Side-chain swaps in a minibinder against a Shewanella isomerase

The target was 5-carboxymethyl-2-hydroxymuconate Delta-isomerase from Shewanella.

Target sequence: MPHVIIEYSQAVAQQVAEAELVKCAHQATEASGLFNPMAIKTRARAYEFFRLGAPEADDFVHITIRLLPGRTEEQKRALSQGVYDAIAAMVEASLSVEVLDLPLSYVKG

Starting binder sequence: MSEAERLLREGARLVRRLSRADGSSSAPERERYFLRRLERKARRGNADGLRRVIRIAERAFAAR

This is the structural model for those sequences.
């Protein structure tokens, strides 16, 4: 744990290779210092169909970071901001990052 | 002319030059994508947005 999940509009691939987007989010999560680096799992999926409310927005990137509870609000805020800053340097898009504590149960192999 | 109009002209010249130098089969679609983005930012007078798109276009064509 954590799981870093990147959702993006398909045309973002014109700005940056998908593998680089994944690598950047992964490295920014690692740089937070909150996790064992070997436990970080990062993935991305493109959306072909979407709608954005803002009239000038053409593309989006949304990142969800799921983690075990126990980090402070300040730690979670620093994590989301660090990932936001790293991705914002790579893309021109509607960008958002959220950090979610897992509620009750998590099993891994 | 406005800063946005100047940035559009400069950015469009840059994107076309980068696309020509790239030569790959994906370059024409990428060129159209960035030209459309520059134009959209320029229509709204968004000079900061234009500067961001230009920087990103430079990186995108440089990456292989």
């Amino acid at each position: 744990m954590p799981h870093v999940i990147i959702e993006y509009s398909q045309a973002v691939a014109q700005q940056v290779a998908e593998a680089e987007l994944v690598k950047c989010a992964h490295q920014a999560t690692e740089a937070s210092g909150l996790f064992n680096p070997m436990a970080i799992k990062t993935r991305a999926r493109a959306y072909e169909f979407f709608r954005l409310g803002a009239p000038e927005a053409d593309d989006f990137v949304h990142i969800t970071i799921r983690l075990l509870p126990g980090r402070t609000e300040e730690q979670k805020r620093a994590l989301s901001q660090g990932v936001y800053d790293a991705i914002a340097a790579m893309v021109e898009a509607s960008l958002s990052v959220e950090v979610l504590d897992l509620p009750l149960s998590y099993v891994k192999g | 002319m406005s800063e946005a109009e100047r940035l559009l002209r400069e950015g469009a010249r840059l994107v076309r030059r980068l696309s020509r130098a790239d030569g790959s089969s994906s370059a024409p679609e990428r060129e159209r994508y960035f030209l459309r983005r520059l134009e959209r930012k320029a229509r709204r007078g968004n000079a900061d947005g234009l500067r961001r798109v230009i920087r990103i276009a430079e990186r995108a064509f440089a990456a292989r």

Every structure and binding outcome described here came from computation, not from experimental measurement.

Trial 1. For binding to the target, Arg52Lys was predicted to be beneficial. Arg52, on the binder's third helix, had hydrogen-bonded to the backbone of target Ala88 and Val91. Lysine kept those bonds and also packed against target Glu92, suggesting that its slimmer cationic tip fitted better beside this acidic loop residue. The variant became the parent sequence.

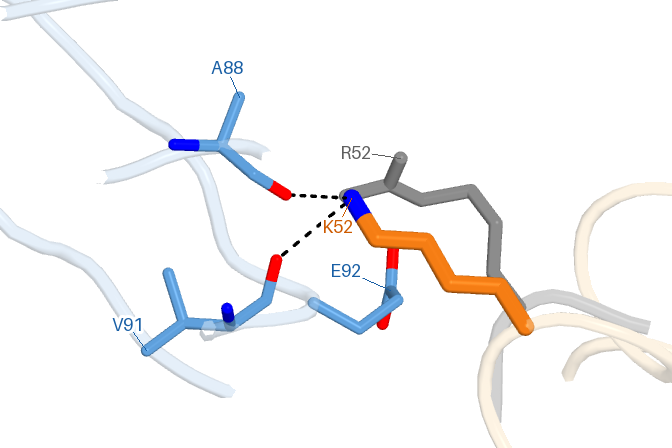
Arg52Lys beside target Ala88, Val91 and Glu92, with the old side chain in gray, the new one in orange and target residues in blue. The close-ups each come from a single predicted structure, whose polar contacts are dashed; the text counts only contacts that most of the models share.

Trial 2. With Glu58Arg, the binder likely ranked alongside the parent sequence in predicted binding. Neither side chain at this third-helix position touched the target consistently, which probably explained why a charge reversal mattered so little. Neighboring binder Arg59 gained packing and a backbone hydrogen bond at target Met90, without evident benefit. The swap was not kept.

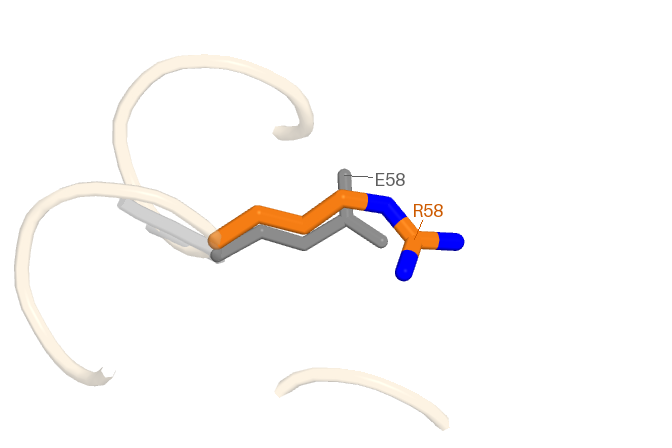
Glu58Arg, with no target residue near enough to be drawn.

Trial 3. For Phe34Asn/Arg36Met, on the second helix, the computed result was a loss of binding relative to the parent sequence. Binder Phe34 had packed against target Gln14 and Gln15, whereas asparagine only hydrogen-bonded to the Gln14 backbone. Binder Glu29, Arg30 and Tyr33 also lost hydrogen bonds to these glutamines, though some new contacts formed elsewhere. Position 36 made no steady contact in either form, so removal of the ring was the likelier, but untested, cause. The pair was dropped.

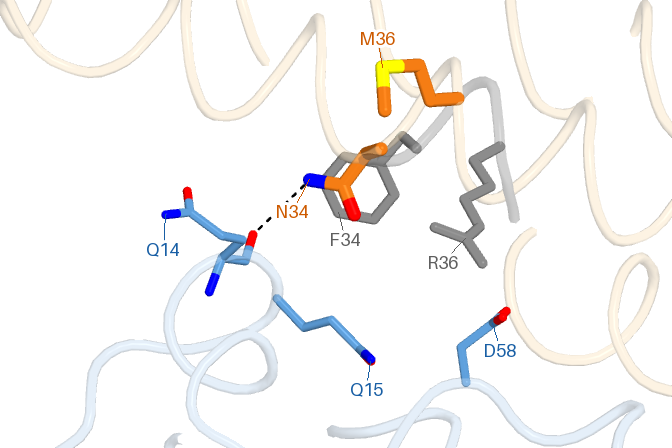
Phe34Asn/Arg36Met near target Gln14, Gln15 and Asp58.

Trial 4. Arg40Gln was probably a neutral change, according to the prediction. Arg40, on the second helix, had packed and formed a salt bridge with target Asp58 while hydrogen-bonding to the backbone of target Pro55. Glutamine offered only a hydrogen bond to Asp58, and binder Glu29 lost its bond to target Gln14. An uncharged donor apparently sufficed here, perhaps because binder Arg37 also paired with Asp58. The parent sequence stood.

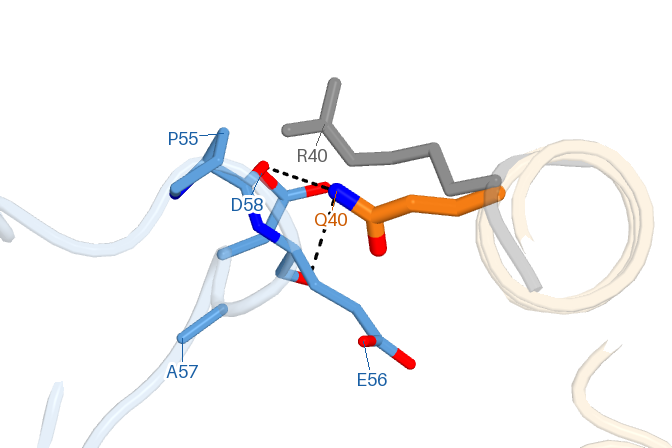
Arg40Gln beside the target loop from Pro55 to Asp58.

Trial 5. In the Ile56Lys variant, the binder's predicted hold on the target was far weaker. Ile56, on the third helix, had nestled against target Gln15, Val91 and Glu92. With lysine, the complex could not be modelled reliably, so no new contacts could be assigned. Plausibly, the site needed a compact nonpolar side chain, and burying a charge there was costly. Isoleucine was retained.

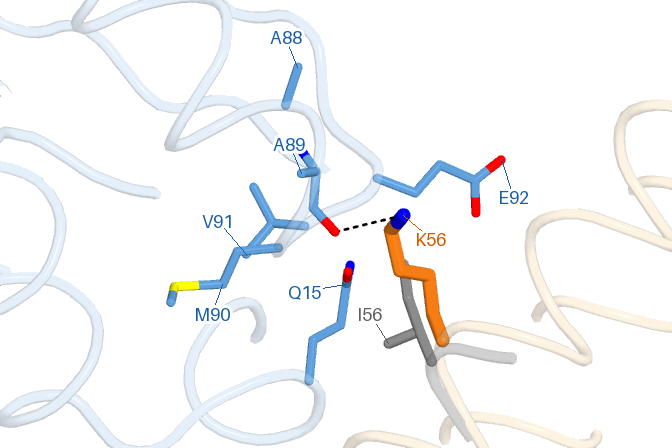
Ile56Lys with target Gln15 and the stretch from Ala88 to Glu92.

Trial 6. Taken alone, Lys52Tyr was predicted to bind the target far less tightly than the parent sequence. Tyrosine preserved the hydrogen bonds to the backbone of target Ala88 and Val91 and the packing on target Glu92, so its own contacts did not explain the drop. Elsewhere, binder Phe34 and Lys41 lost some packing while Glu29 and Arg59 gained some. The missing positive charge or the rigid ring may have been responsible. Lysine stayed.

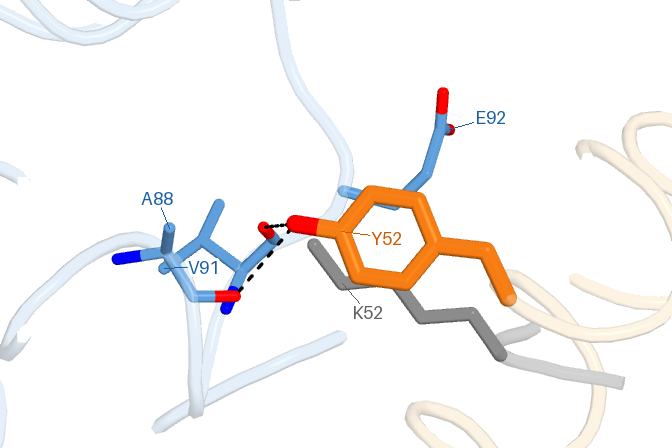
Lys52Tyr beside target Ala88, Val91 and Glu92.

Trial 7. Arg40Lys/Lys52Tyr was computed to be detrimental to binding. Binder Lys40 kept the packing and salt bridge with target Asp58 but gave up the bond to the Pro55 backbone. Tyr52 again reproduced the lysine's contacts, while binder Phe34 slipped off target Gln14 and binder Arg37 lost its salt bridge to target Asp59. Given trial 6, tyrosine was the likely liability, although the loss was milder this time. Neither swap was kept.

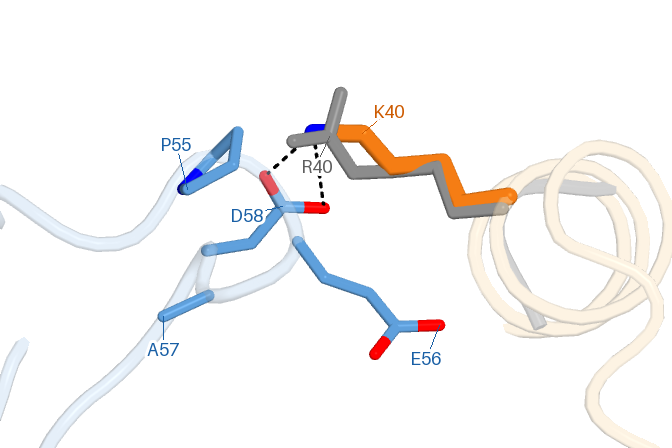
Arg40Lys beside target Pro55, Glu56, Ala57 and Asp58.

Trial 8. With Tyr33Leu/Arg40Ile, the binder ranked far below the parent sequence in predicted binding. Tyr33, on the second helix, had packed against target Ala11, Gln14 and Gln15 and hydrogen-bonded to target Gln15 and Asp59. Leucine kept the packing but had no polar group for the bonds. Ile40 exchanged the arginine's contacts with target Pro55 and Asp58 for packing on target Glu56. Each swap stripped polar contacts from a polar surface, and this trial could not apportion the loss. Both were discarded.

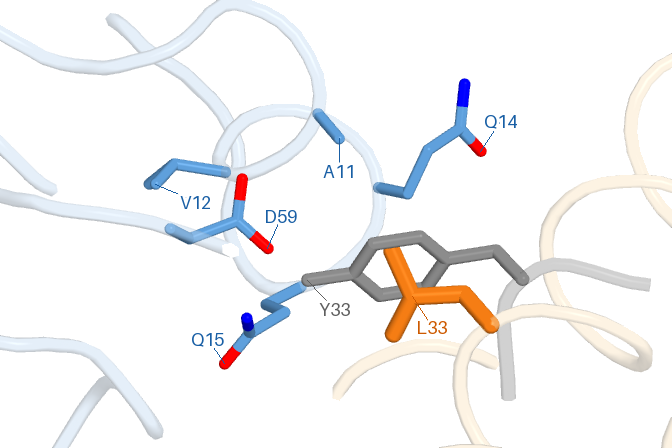
Tyr33Leu with target Ala11, Gln14, Gln15 and Asp59.

Trial 9. For Ile56Trp, the modelled result was a large loss of binding relative to the parent sequence. Tryptophan still touched target Val91 and Glu92 and reached Met90, but it left Gln15. Binder Lys41 lost its packing and salt bridge with target Glu92, and binder Phe34 lost target Gln14, despite gains elsewhere. The bulky ring probably displaced its neighbors. Together with trial 5, this suggested that position 56 needed the right size as well as nonpolar character, and isoleucine remained.

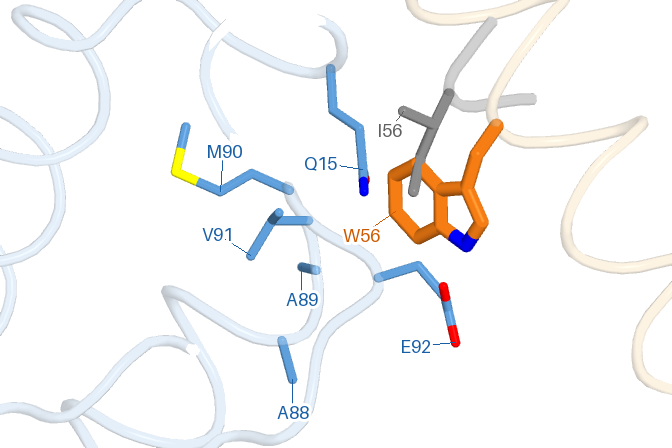
Ile56Trp with target Gln15, Met90, Val91 and Glu92.

Trial 10. Tyr33Leu by itself gave what was probably a much worse binder, by the prediction. Leucine packed only on target Gln14, losing the tyrosine's contacts with target Ala11, Gln15 and Asp59. Binder Glu29, Phe34 and Lys52 shed contacts too. This swap was therefore enough to account for a loss like that of trial 8. Tyrosine, which was retained, seemed to link the target's glutamine-bearing helix to its Asp59 strand through a broad ring and a hydroxyl.

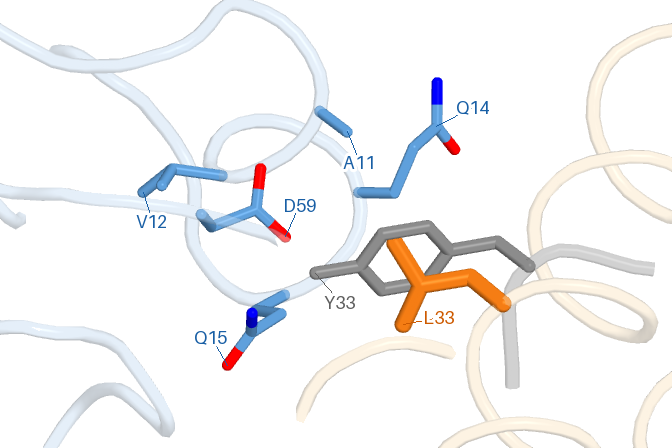
Tyr33Leu with target Ala11, Val12, Gln14, Gln15 and Asp59.

Trial 11. In the Arg40Lys variant, the binder's computed hold on the target was essentially unchanged. Lysine maintained the packing and salt bridge with target Asp58 and lost only the hydrogen bond to the backbone of target Pro55. As with glutamine, that bond appeared dispensable, which strengthened the case against Tyr52 in trial 7. The parent sequence kept arginine.

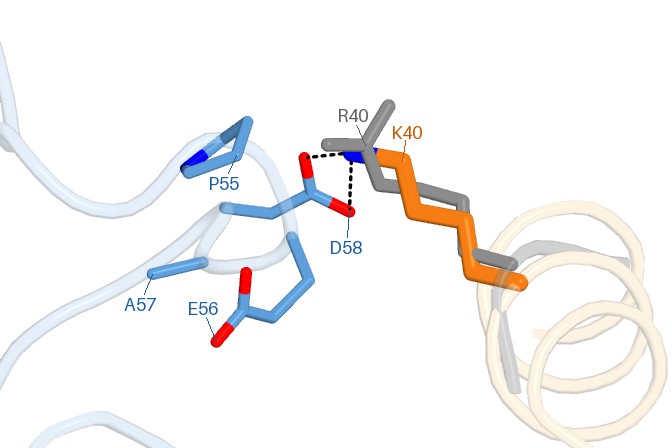
Arg40Lys with the target loop spanning Pro55 to Asp58.

Trial 12. The Tyr33Leu/Arg36Tyr variant was expected to bind far less tightly than the parent sequence. No dependable arrangement of the complex emerged, leaving the new contacts unknown. Binder Arg36 had made no steady contact, whereas Tyr33Leu had already been damaging alone. A tyrosine one helical turn away evidently did not make up for the one removed, and the pair was set aside.

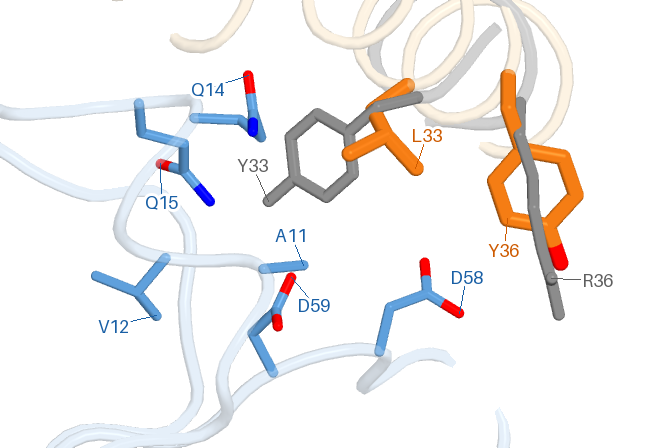
Tyr33Leu/Arg36Tyr near target Ala11, Gln14, Gln15, Asp58 and Asp59.

Trial 13. For binding to the target, Phe34Tyr/Arg44Lys was predicted to be detrimental. Binder Tyr34 preserved the packing on target Gln14 and Gln15 and added a hydrogen bond to the Gln14 backbone. Further along the second helix, Lys44 still packed on target Glu56 but lacked the arginine's salt bridge. Either that loss or the cost of accommodating the new hydroxyl could have mattered, as neither swap was tested alone. Neither was carried forward.

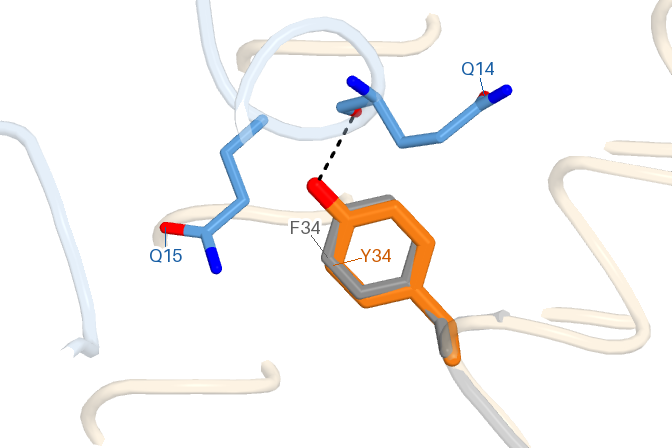
Phe34Tyr beside target Gln14 and Gln15.

Trial 14. With Glu29Pro/Tyr33Glu, the binder fell far below the parent sequence in predicted binding. Glu29, on the second helix, had hydrogen-bonded to target Gln14, which proline only grazed. Binder Glu33 packed on Gln14 alone, without the tyrosine's hydrogen bonds. Losing the ring and placing an acid near target Asp59 were plausible causes, though proline might also have disturbed the helix. Both swaps were rejected.

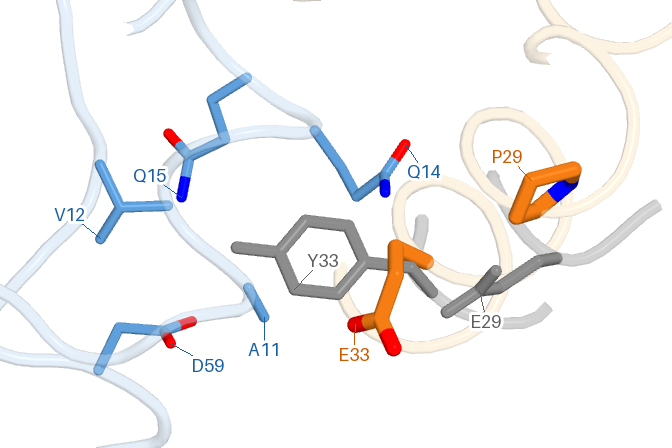
Glu29Pro/Tyr33Glu with target Ala11, Gln14, Gln15 and Asp59.

Trial 15. For Arg30Leu/Tyr33Phe, the computed result was a large loss against the parent sequence. Leu30, on the second helix, replaced a hydrogen bond to the backbone of target Gln14 with packing. Phe33 stayed against target Gln14 and Gln15 but lost Ala11 and the bonds to Gln15 and Asp59. Binder Phe34 and Ala60 also lost their packing on the glutamines. This hinted that the tyrosine hydroxyl mattered, although Arg30Leu may have shared the blame. The parent sequence was unchanged.

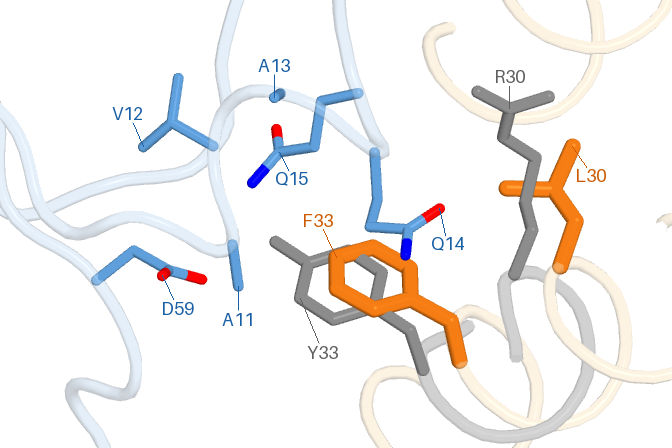
Arg30Leu/Tyr33Phe with target residues Ala11 to Gln15 and Asp59.

Trial 16. Arg59Ala was probably neutral for predicted binding. In the parent sequence, this third-helix arginine only brushed target Ala89 and Met90, and alanine made no steady contact. Binder Arg55 picked up a hydrogen bond to the Ala89 backbone, perhaps compensating, while binder Ile56 lost its packing on target Glu92. The position appeared peripheral, and the swap was not adopted.

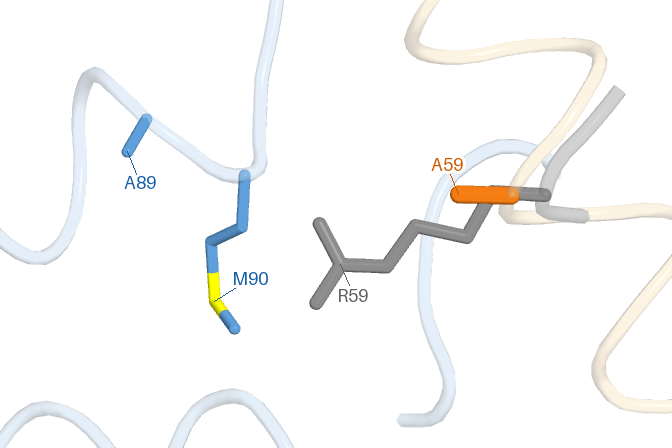
Arg59Ala near target Ala89 and Met90.

Trial 17. In the Arg37Lys/Arg44Tyr variant, the binder's modelled hold on the target was stronger. Lys37, on the second helix, preserved the salt bridges to target Asp58, Asp59 and Glu92, moved its packing from Asp58 to Glu92, and hydrogen-bonded to the Glu92 backbone. Tyr44 gave up the salt bridge to target Glu56 but packed on both Glu56 and Pro55, as aromatic rings often do against proline. Binder Lys41 took over that salt bridge, and Asn46, in a binder loop, added a hydrogen bond to Glu56. The acidic loop thus seemed better covered, though neither swap could be credited separately. The variant became the parent sequence.

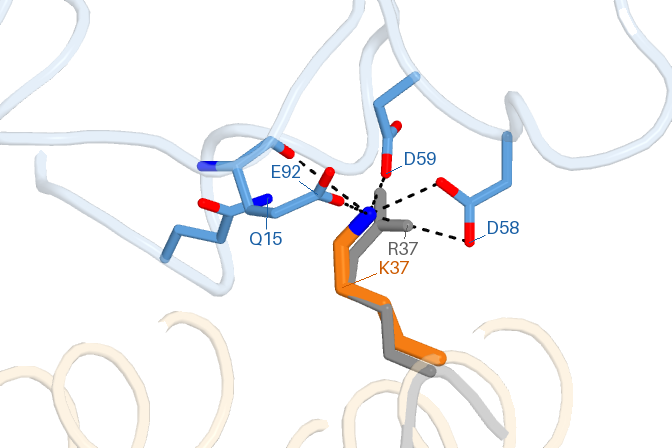
Arg37Lys with target Gln15, Asp58, Asp59 and Glu92.

Trial 18. The Lys37Glu/Arg59Leu variant was predicted to bind less tightly than the new parent sequence. Binder Glu37 lost the lysine's salt bridges and brought a negative charge close to target Asp58 and Asp59. Binder Leu59 lost the hydrogen bonds that arginine made, in this parent, to the backbone of target Ala89 and Met90. A new salt bridge from binder Lys52 to target Glu92 did not make up the difference. Since alanine had earlier been tolerated at position 59, repulsion at position 37 was the likelier cause. The pair was dropped.

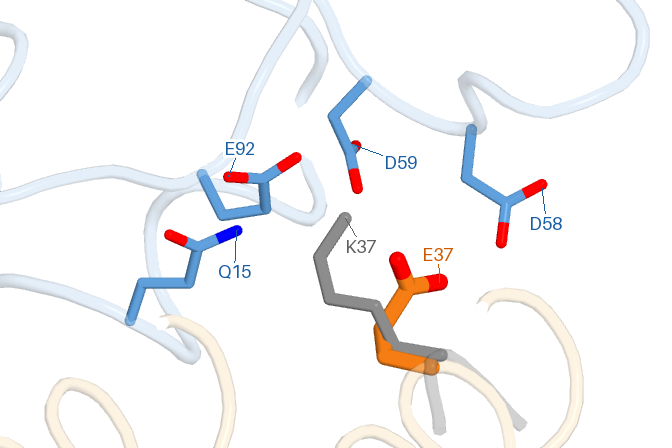
Lys37Glu with target Gln15, Asp58, Asp59 and Glu92.

The best design overall was that of trial 17, carrying Arg37Lys/Arg44Tyr/Arg52Lys. It was predicted to bind far better than the starting binder, with a confidently modelled interface.

Final binder sequence: MSEAERLLREGARLVRRLSRADGSSSAPERERYFLRKLERKARYGNADGLRKVIRIAERAFAAR

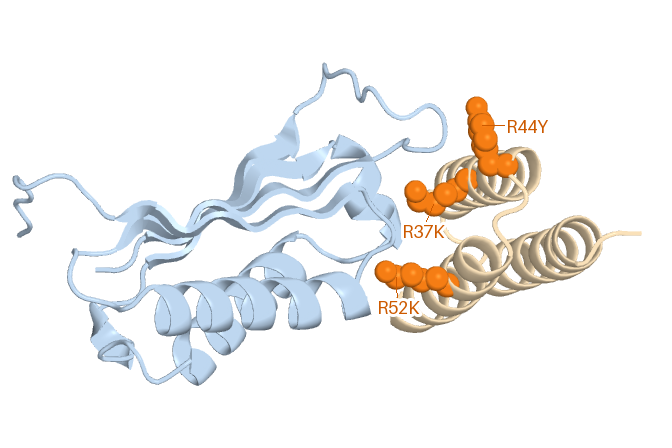
The final complex, with the target in pale blue, the binder in pale orange and the side chains changed from the start as orange spheres.

Against this target, the predictions favored a binder anchored by Tyr33 and Ile56. Tyrosine supplied a ring for target Ala11, Gln14 and Gln15 and a hydroxyl for Gln15 and Asp59, while isoleucine gave a compact nonpolar fit against target Gln15, Val91 and Glu92. Binder Phe34 added packing on the glutamines. Around these anchors, the favored design met the target's acidic Glu56, Asp58, Asp59 and Glu92 with binder Lys37, Arg40 and Lys41, and laid Tyr44 against target Pro55 and Glu56. At binder position 52, facing the backbone of target Ala88 and Val91, lysine was preferred to arginine or tyrosine.

Binder position 40 tolerated lysine or glutamine, position 58 arginine and position 59 alanine. The predictions argued against replacing Tyr33, putting charge or bulk at position 56, or placing tyrosine at position 52. Less directly, they also disfavored a small polar residue at position 34 and an acid at position 37.